Substitutions in a nanobody against a Suppressor of fused-like protein

The target is a Suppressor of fused-like domain-containing protein from Bacteroidota.

Target sequence: MSFWDKVKKIMSSGAEESSPDKKDTEITAGGSTVYRYEDQSDDKDPKNLFPEVQCVYLDEIEEHLTKYIAEPDMVFHEIISELVHIDVHWIKPSANYPYHILVTSGMSDLAMHVPDEVENKESYERAELMVVLPADWKIGEEEFQDDNNYWPVYFLKRLARFPHEYKTWLGYGHTIPNGMEAEDIANTGFGCMLLLPPMLSFDEEFLELKTKDGNLINFYAMIPVYKEEMDYKLEEGTDALLDLFDEYGISELVDIDRPNVCKDR

Starting nanobody, numbered sequentially along the chain: EVQLVESGGGLVQPGRSLTLSCAASGFTGGIESAGWYRQAPGKQRELVAAIAWRYTYYADSVKGRFTISRDNAKNSIYLQMNSLRPEDTALYYCAAASPDNPVDLYWGQGTQVTVSS

Modelled complex:
Amino acid sequence: MSFWDKVKKIMSSGAEESSPDKKDTEITAGGSTVYRYEDQSDDKDPKNLFPEVQCVYLDEIEEHLTKYIAEPDMVFHEIISELVHIDVHWIKPSANYPYHILVTSGMSDLAMHVPDEVENKESYERAELMVVLPADWKIGEEEFQDDNNYWPVYFLKRLARFPHEYKTWLGYGHTIPNGMEAEDIANTGFGCMLLLPPMLSFDEEFLELKTKDGNLINFYAMIPVYKEEMDYKLEEGTDALLDLFDEYGISELVDIDRPNVCKDR
Amino acid sequence: EVQLVESGGGLVQPGRSLTLSCAASGFTGGIESAGWYRQAPGKQRELVAAIAWRYTYYADSVKGRFTISRDNAKNSIYLQMNSLRPEDTALYYCAAASPDNPVDLYWGQGTQVTVSS
């Protein structure tokens, strides 16, 4: 069975909803909802640089990672945080997981604004993001001064804040372009992030964390894709893109040299 | 019961090759992921090579010289070690995970590799 078949099954049985009743939304031919947002003003209040509510689920997230993946080896802490306090937990390569795994905490401290039309919307209000990097990726304080190494962490933190900043939500199958033109990310040709269930942790119980206070946190894999792949997904649907990924042997592991499976489509 | 048994260690001259083997038994559903660790005297155990699905990892110190492979039909993991150096001298451990519990590694007892200058 193909690598992405489990993802297609998860997304077909889950509540992937894309039909909010908003003025600035549209539905593509592939069934995706496109949200358009106005630029936010630079409305900084010094008090908002240290969120009053923070680290709500940090211990439960660390326990969840330890149970299903590994105890994090290091945490990249934010010093100044707007809206939420985002930490990035680093799990170094091991024989189980021979790649770097980076997972956020703090995104789930606030509920996202899930449209009322989404079935079981309360189940999709809280999330954390993760990215999987090849084991030779350069990670560290010094290495991160080079944007070619830092962009995965930058986008983890940017997307973790995005739904709170724009009063919206992120869900499985969503694509978030890098600016309106889906501009090249750092030294790559990628222009967009696609959010999917994390597959390189094959225990499906990892995907959802049931918190002690009765909330549900979903974990999304952040997958960089090309603009043409986003366009194809918007036109033909997520399952169609995943079929192409299966054909070309593409997984959620970041590979800046992988083929653009939708070039010339 | 799950068991990993390493073999193929020994004493070799610098520049020569060895193949380490790891025979796995008791893994229901086969081997999900596997790796080779090594521990030199007075040093911490370090990951040398690993394999999961289509992905392989090699530590910088062995890249280009060592190759990990697996044979799922035999439930065996191999480490081909070429162009051996004295600093490769260590106790080498096989580690593997099963599909049912990918978080937990099972460990072998280790096989000694000594590269004598």

All structures and outcomes here are computed, not measured, and each change in binding reflects how a variant's predicted interface is rated.

1. Q: What does V103L in the nanobody's CDR3 do? A: Predicted affinity falls relative to the start, which serves as the working design. V103 rests against the target's helical Y68 and I69, and its backbone hydrogen-bonds to target N96. The leucine variant cannot be placed reliably, so crowding by the longer side chain is only an inference.

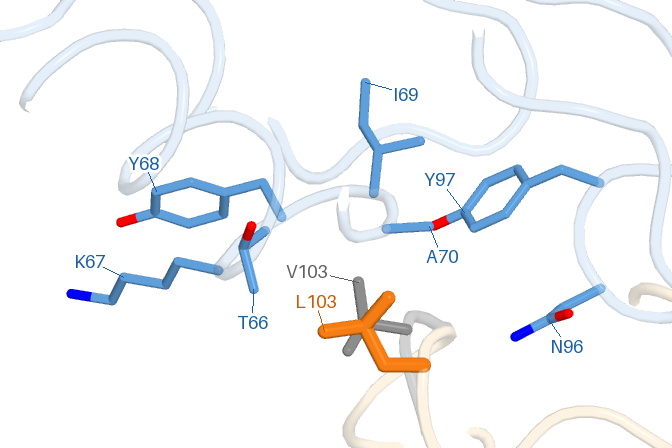
V103L is shown with the old side chain in gray, the new one in orange and target residues, including Y68, I69 and N96, in blue. Only one of the repeated predictions is pictured each time, with dashes for its possible hydrogen bonds; the text counts only contacts that most of the models share.

2. Q: How does L105Y, also in CDR3, fare? A: It scores below the working design. L105 lies against A95 and N96 in a target loop. With tyrosine, no dependable binding arrangement emerges, perhaps because a rigid ring fits this loop less well than leucine does.

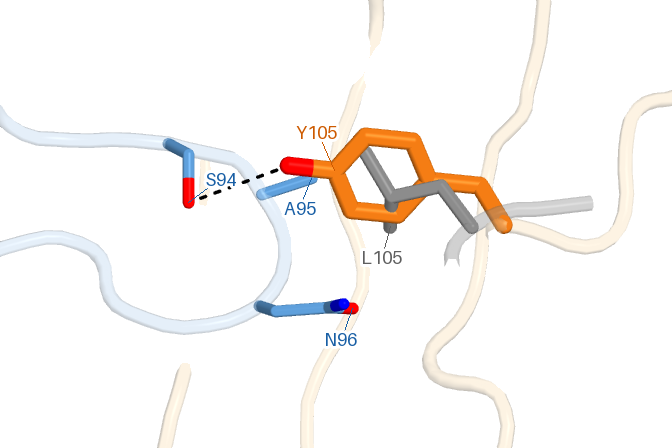
L105Y is shown beside target S94, A95 and N96.

3. Q: What follows from W53G in CDR2? A: The modelled interface deteriorates. W53 contacts target F3 and S251, and glycine leaves no side chain to do so. The variant's placement is uncertain, but lost packing and a more flexible loop are both plausible causes.

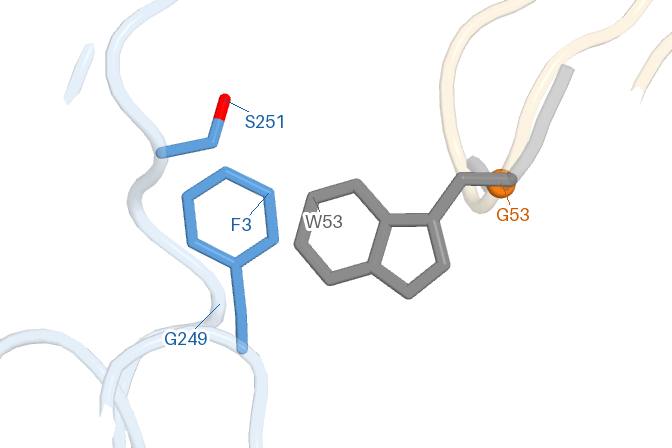
W53G appears with target F3, G249 and S251.

4. Q: What is the effect of S33R in CDR1? A: Predicted affinity falls. S33 hydrogen-bonds to the backbone of target A95 and N96 and nestles against N96. The arginine variant has no trustworthy docked structure; its long, charged side chain probably cannot reproduce such short-range contacts.

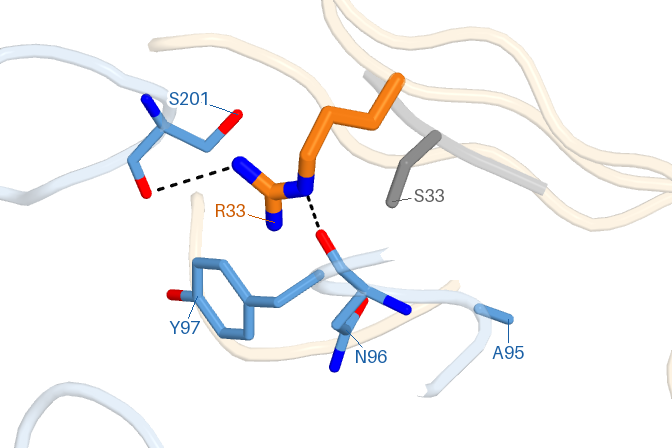
S33R is drawn near target A95, N96, Y97 and S201.

5. Q: How does L105H compare with the working design? A: It scores below it. A polar ring replaces the leucine that meets target A95 and N96, and the complex is no longer predicted with confidence. Either shape or polarity could be responsible.

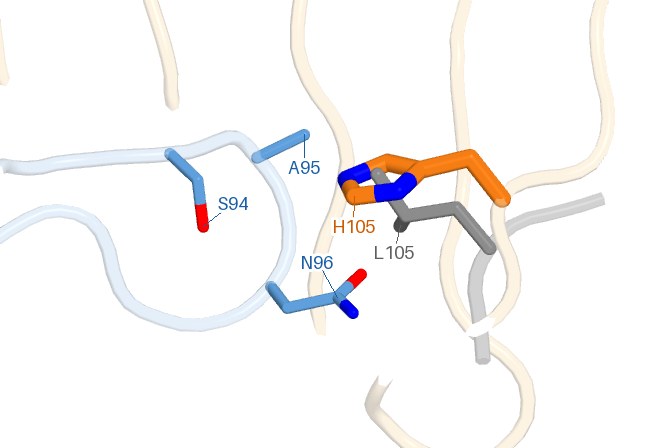
L105H is shown with target S94, A95 and N96.

6. Q: What happens with L105F? A: The modelled interface deteriorates, again without a reliable placement. Phenylalanine is nonpolar, so polarity alone is unlikely to explain the results at this position. Tyrosine, histidine and phenylalanine all carry flat rings, suggesting that target A95 and N96 better accommodate leucine's branched shape.

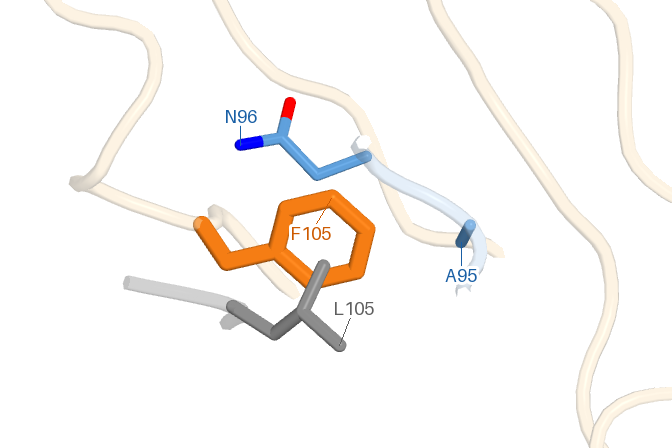
L105F appears next to target A95 and N96.

7. Q: What does P102V in CDR3 do? A: Predicted affinity rises, and P102V joins the working design. Valine keeps the backbone hydrogen bond that proline makes to target N96 and adds packing against target Y97. This nonpolar contact with an aromatic residue may explain the gain, although freeing the backbone from proline's ring could also help.

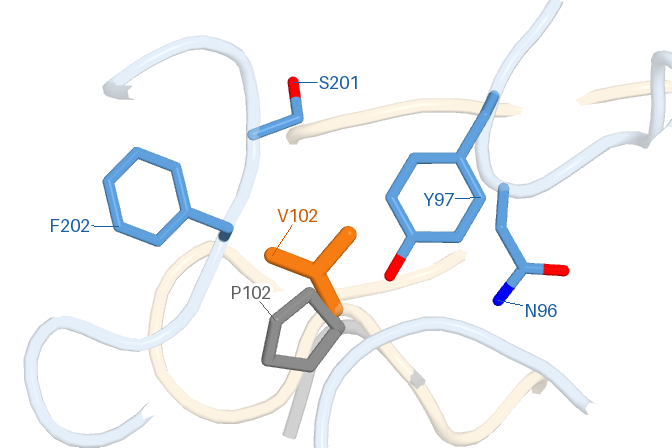
P102V is shown among target N96, Y97, S201 and F202.

8. Q: How does V103A fare? A: Predicted affinity is about unchanged, and V103 stays. In the working design, valine touches target Y68; alanine touches both Y68 and I69 and keeps the backbone bond to N96. Elsewhere, binder R54 gains packing against target G249, while binder Y55 loses its bond to target S251 and binder Y57 its contact with target P98. The position seems to tolerate shrinking better than lengthening.

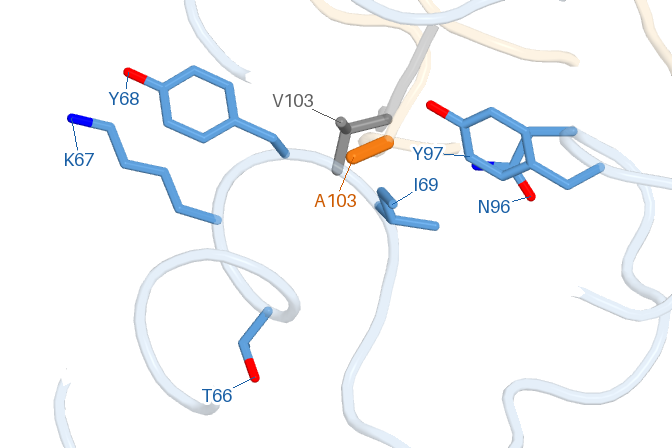
V103A is drawn with target residues including Y68, I69 and N96.

9. Q: What comes of Y55W in CDR2? A: It scores far below the working design. Y55 sits against target Y99 and L253 and hydrogen-bonds to S251. Tryptophan yields no credible model of the complex, possibly because it is bulkier and lacks tyrosine's hydroxyl.

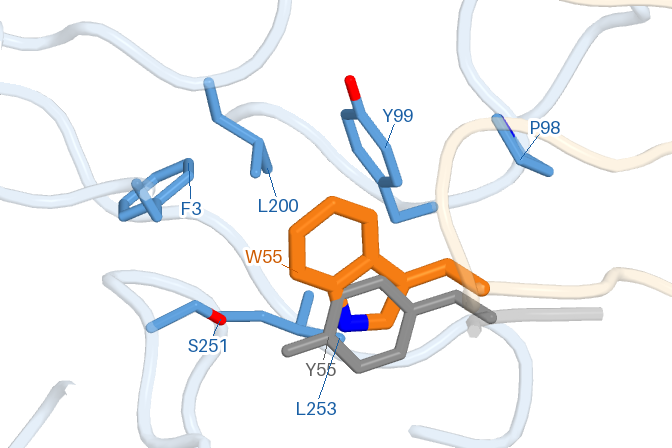
Y55W is shown with target residues including Y99, S251 and L253.

10. Q: What is the effect of T56S in CDR2? A: Predicted affinity falls sharply. T56 only grazes target P98 and A135, and the serine variant cannot be positioned with confidence, so the contacts do not explain the loss. Threonine's branched side chain might help hold its binder neighbours Y55 and Y57 in place.

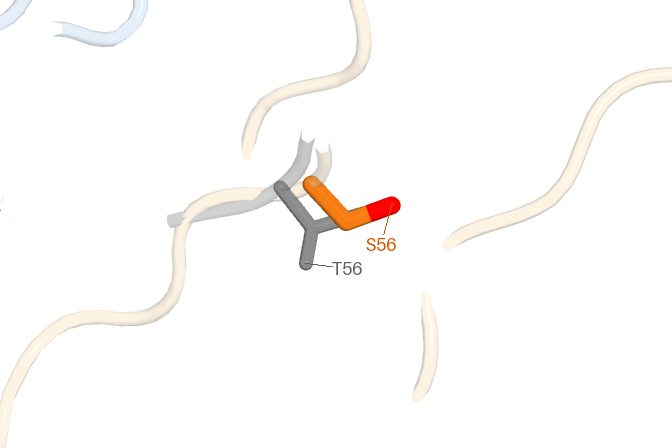
T56S is shown with no target residue near enough to draw.

11. Q: What does L105Y do now that P102V is present? A: The modelled interface deteriorates severely. Leucine still lies against target A95 and N96, and tyrosine again leaves the binding arrangement unresolved. The nearby valine apparently does not make a ring acceptable here.

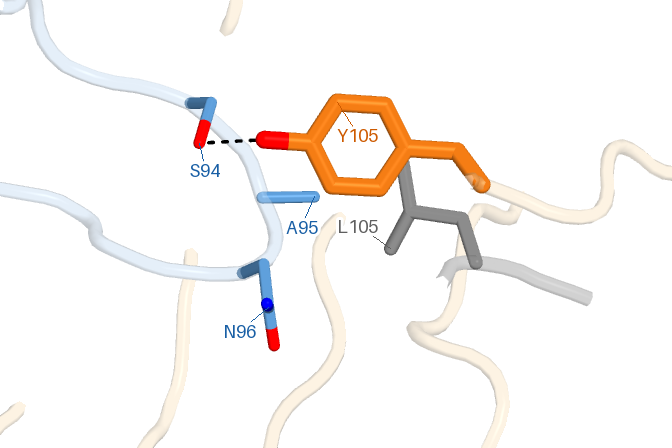
L105Y appears alongside target S94, A95 and N96.

12. Q: How does E32H in CDR1 fare? A: It scores above the working design and is carried forward with P102V. E32 touches target F202 in the starting design but has no consistent partner by this step. Histidine packs against F202, and binder P99 gains contact with it too. A largely neutral ring plausibly suits phenylalanine better than a carboxylate does.

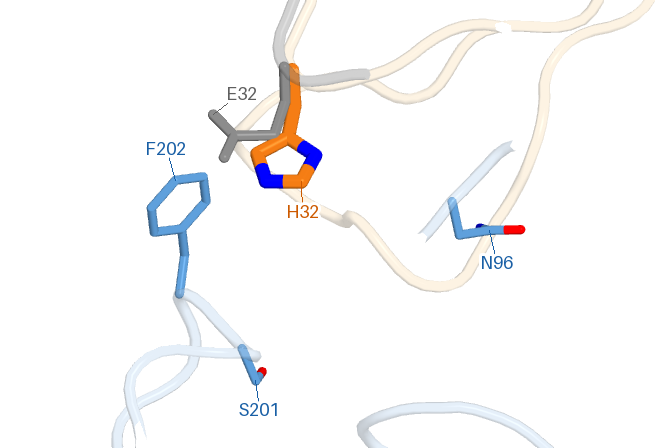
E32H is drawn near target N96, S201 and F202.

13. Q: What follows from V102N in CDR3? A: Predicted affinity falls steeply, so valine stays. Asparagine keeps the backbone bond to target N96 and adds hydrogen bonds to Y97 and the S201 backbone, but gives up valine's packing against Y97 and F202. Binder H32 gains a bond to S201, while it and binder P99 both lose F202. Nonpolar packing seems to be worth more here than extra hydrogen bonds.

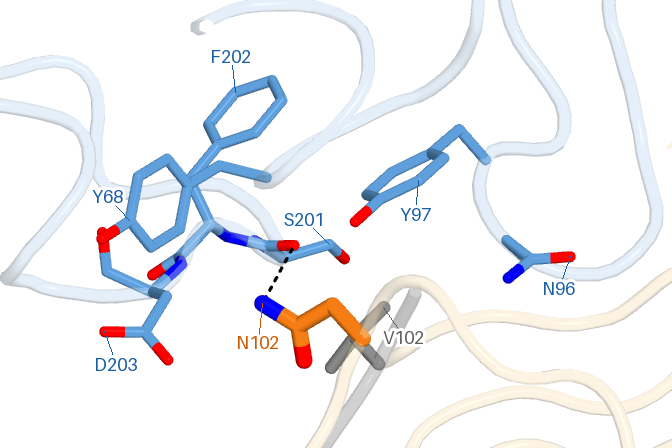
V102N is shown with target residues including N96, Y97, S201 and F202.

14. Q: What happens with R54K in CDR2? A: The modelled interface improves, and R54K joins E32H/P102V in the working design. Both side chains are positively charged, and both hydrogen-bond to the backbone of target G249, so the contacts leave the gain unexplained.

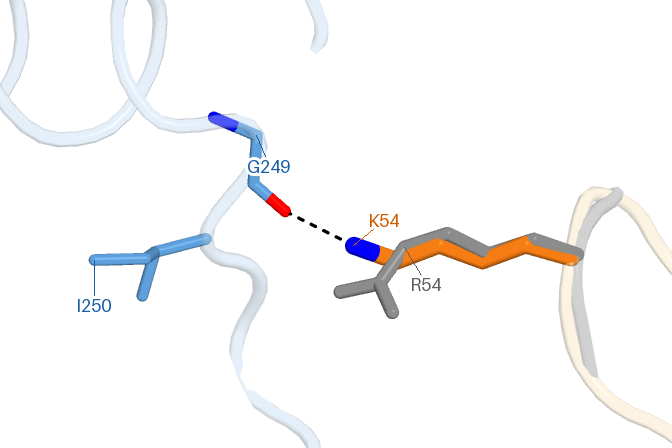
R54K appears beside target G249 and I250.

15. Q: How does Y55I compare with the working design? A: It scores far below it. Isoleucine still meets target Y99 and L253 and adds P98 and L200, but the hydrogen bond to S251 disappears, and binder W53 loses target F3. Together with Y55W, this suggests that tyrosine's particular shape and hydroxyl suit the site. The bond alone may not be decisive, since V103A loses it with little net effect.

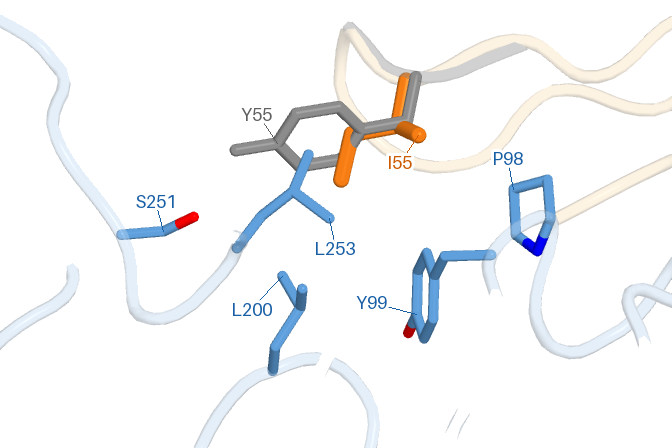
Y55I is drawn among target P98, Y99, L200, S251 and L253.

16. Q: What does P99V in CDR3 do? A: The modelled interface holds about level, and P99 is retained. Neither proline nor valine makes a persistent target contact in this background, which is consistent with the lack of effect.

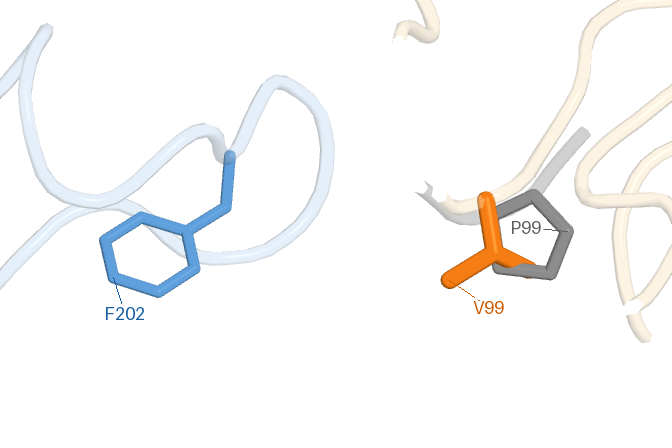
P99V is shown near target F202.

17. Q: What comes of S33Q in CDR1? A: Predicted affinity falls a long way, and serine stays. S33 bonds to the backbone of target A95 and N96, whereas the glutamine variant has no reliable placement. Glutamine and arginine can both form hydrogen bonds, so their length is the likelier problem.

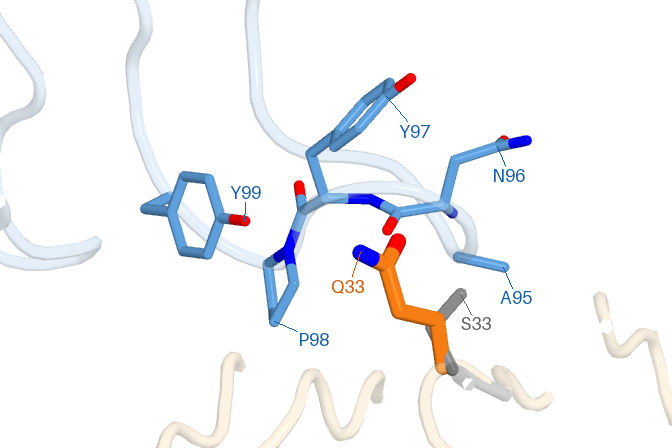
The S33Q variant is laid onto the earlier design's pose, beside target A95, N96, Y97, P98 and Y99.

The best design overall carries E32H/R54K/P102V. It scores far above the start, and its interface is predicted with confidence.

Final sequence: EVQLVESGGGLVQPGRSLTLSCAASGFTGGIHSAGWYRQAPGKQRELVAAIAWKYTYYADSVKGRFTISRDNAKNSIYLQMNSLRPEDTALYYCAAASPDNVVDLYWGQGTQVTVSS

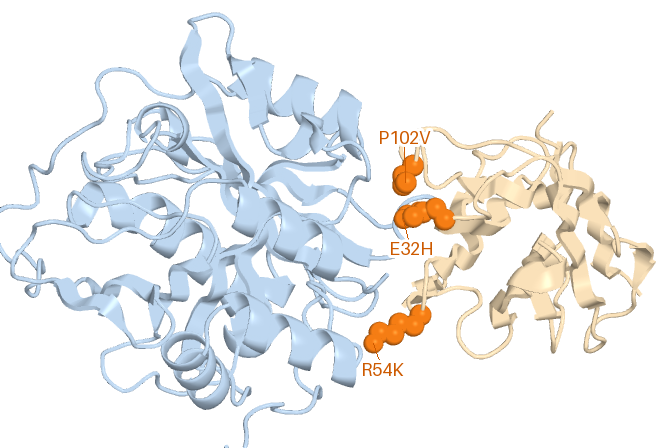
The whole final complex has the target in pale blue, the binder in pale orange and the side chains that differ from the start as orange spheres.

The predictions favor a binder that fits closely around the target loop from P93 to P98. Binder S33 and Y37 hydrogen-bond to its backbone, while L47, A50, A52, Y57 and L105 pack along it. The backbones of binder V102 and V103 bond to target N96. Position 102 does best with a nonpolar valine against target Y97, and position 103 with a small valine or alanine against target Y68 and I69.

In CDR2, the predictions favor W53 against target F3 and S251, lysine at 54 reaching the target's G249 backbone, Y55 against target Y99, S251 and L253, and threonine at 56. Histidine is preferred to glutamate at binder position 32, although its contact with target F202 is not a steady feature of the final model. The substitutions to avoid, by these predictions, are long side chains at 33, glycine at 53, tryptophan or isoleucine at 55, serine at 56, asparagine at 102, leucine at 103 and aromatic rings at 105.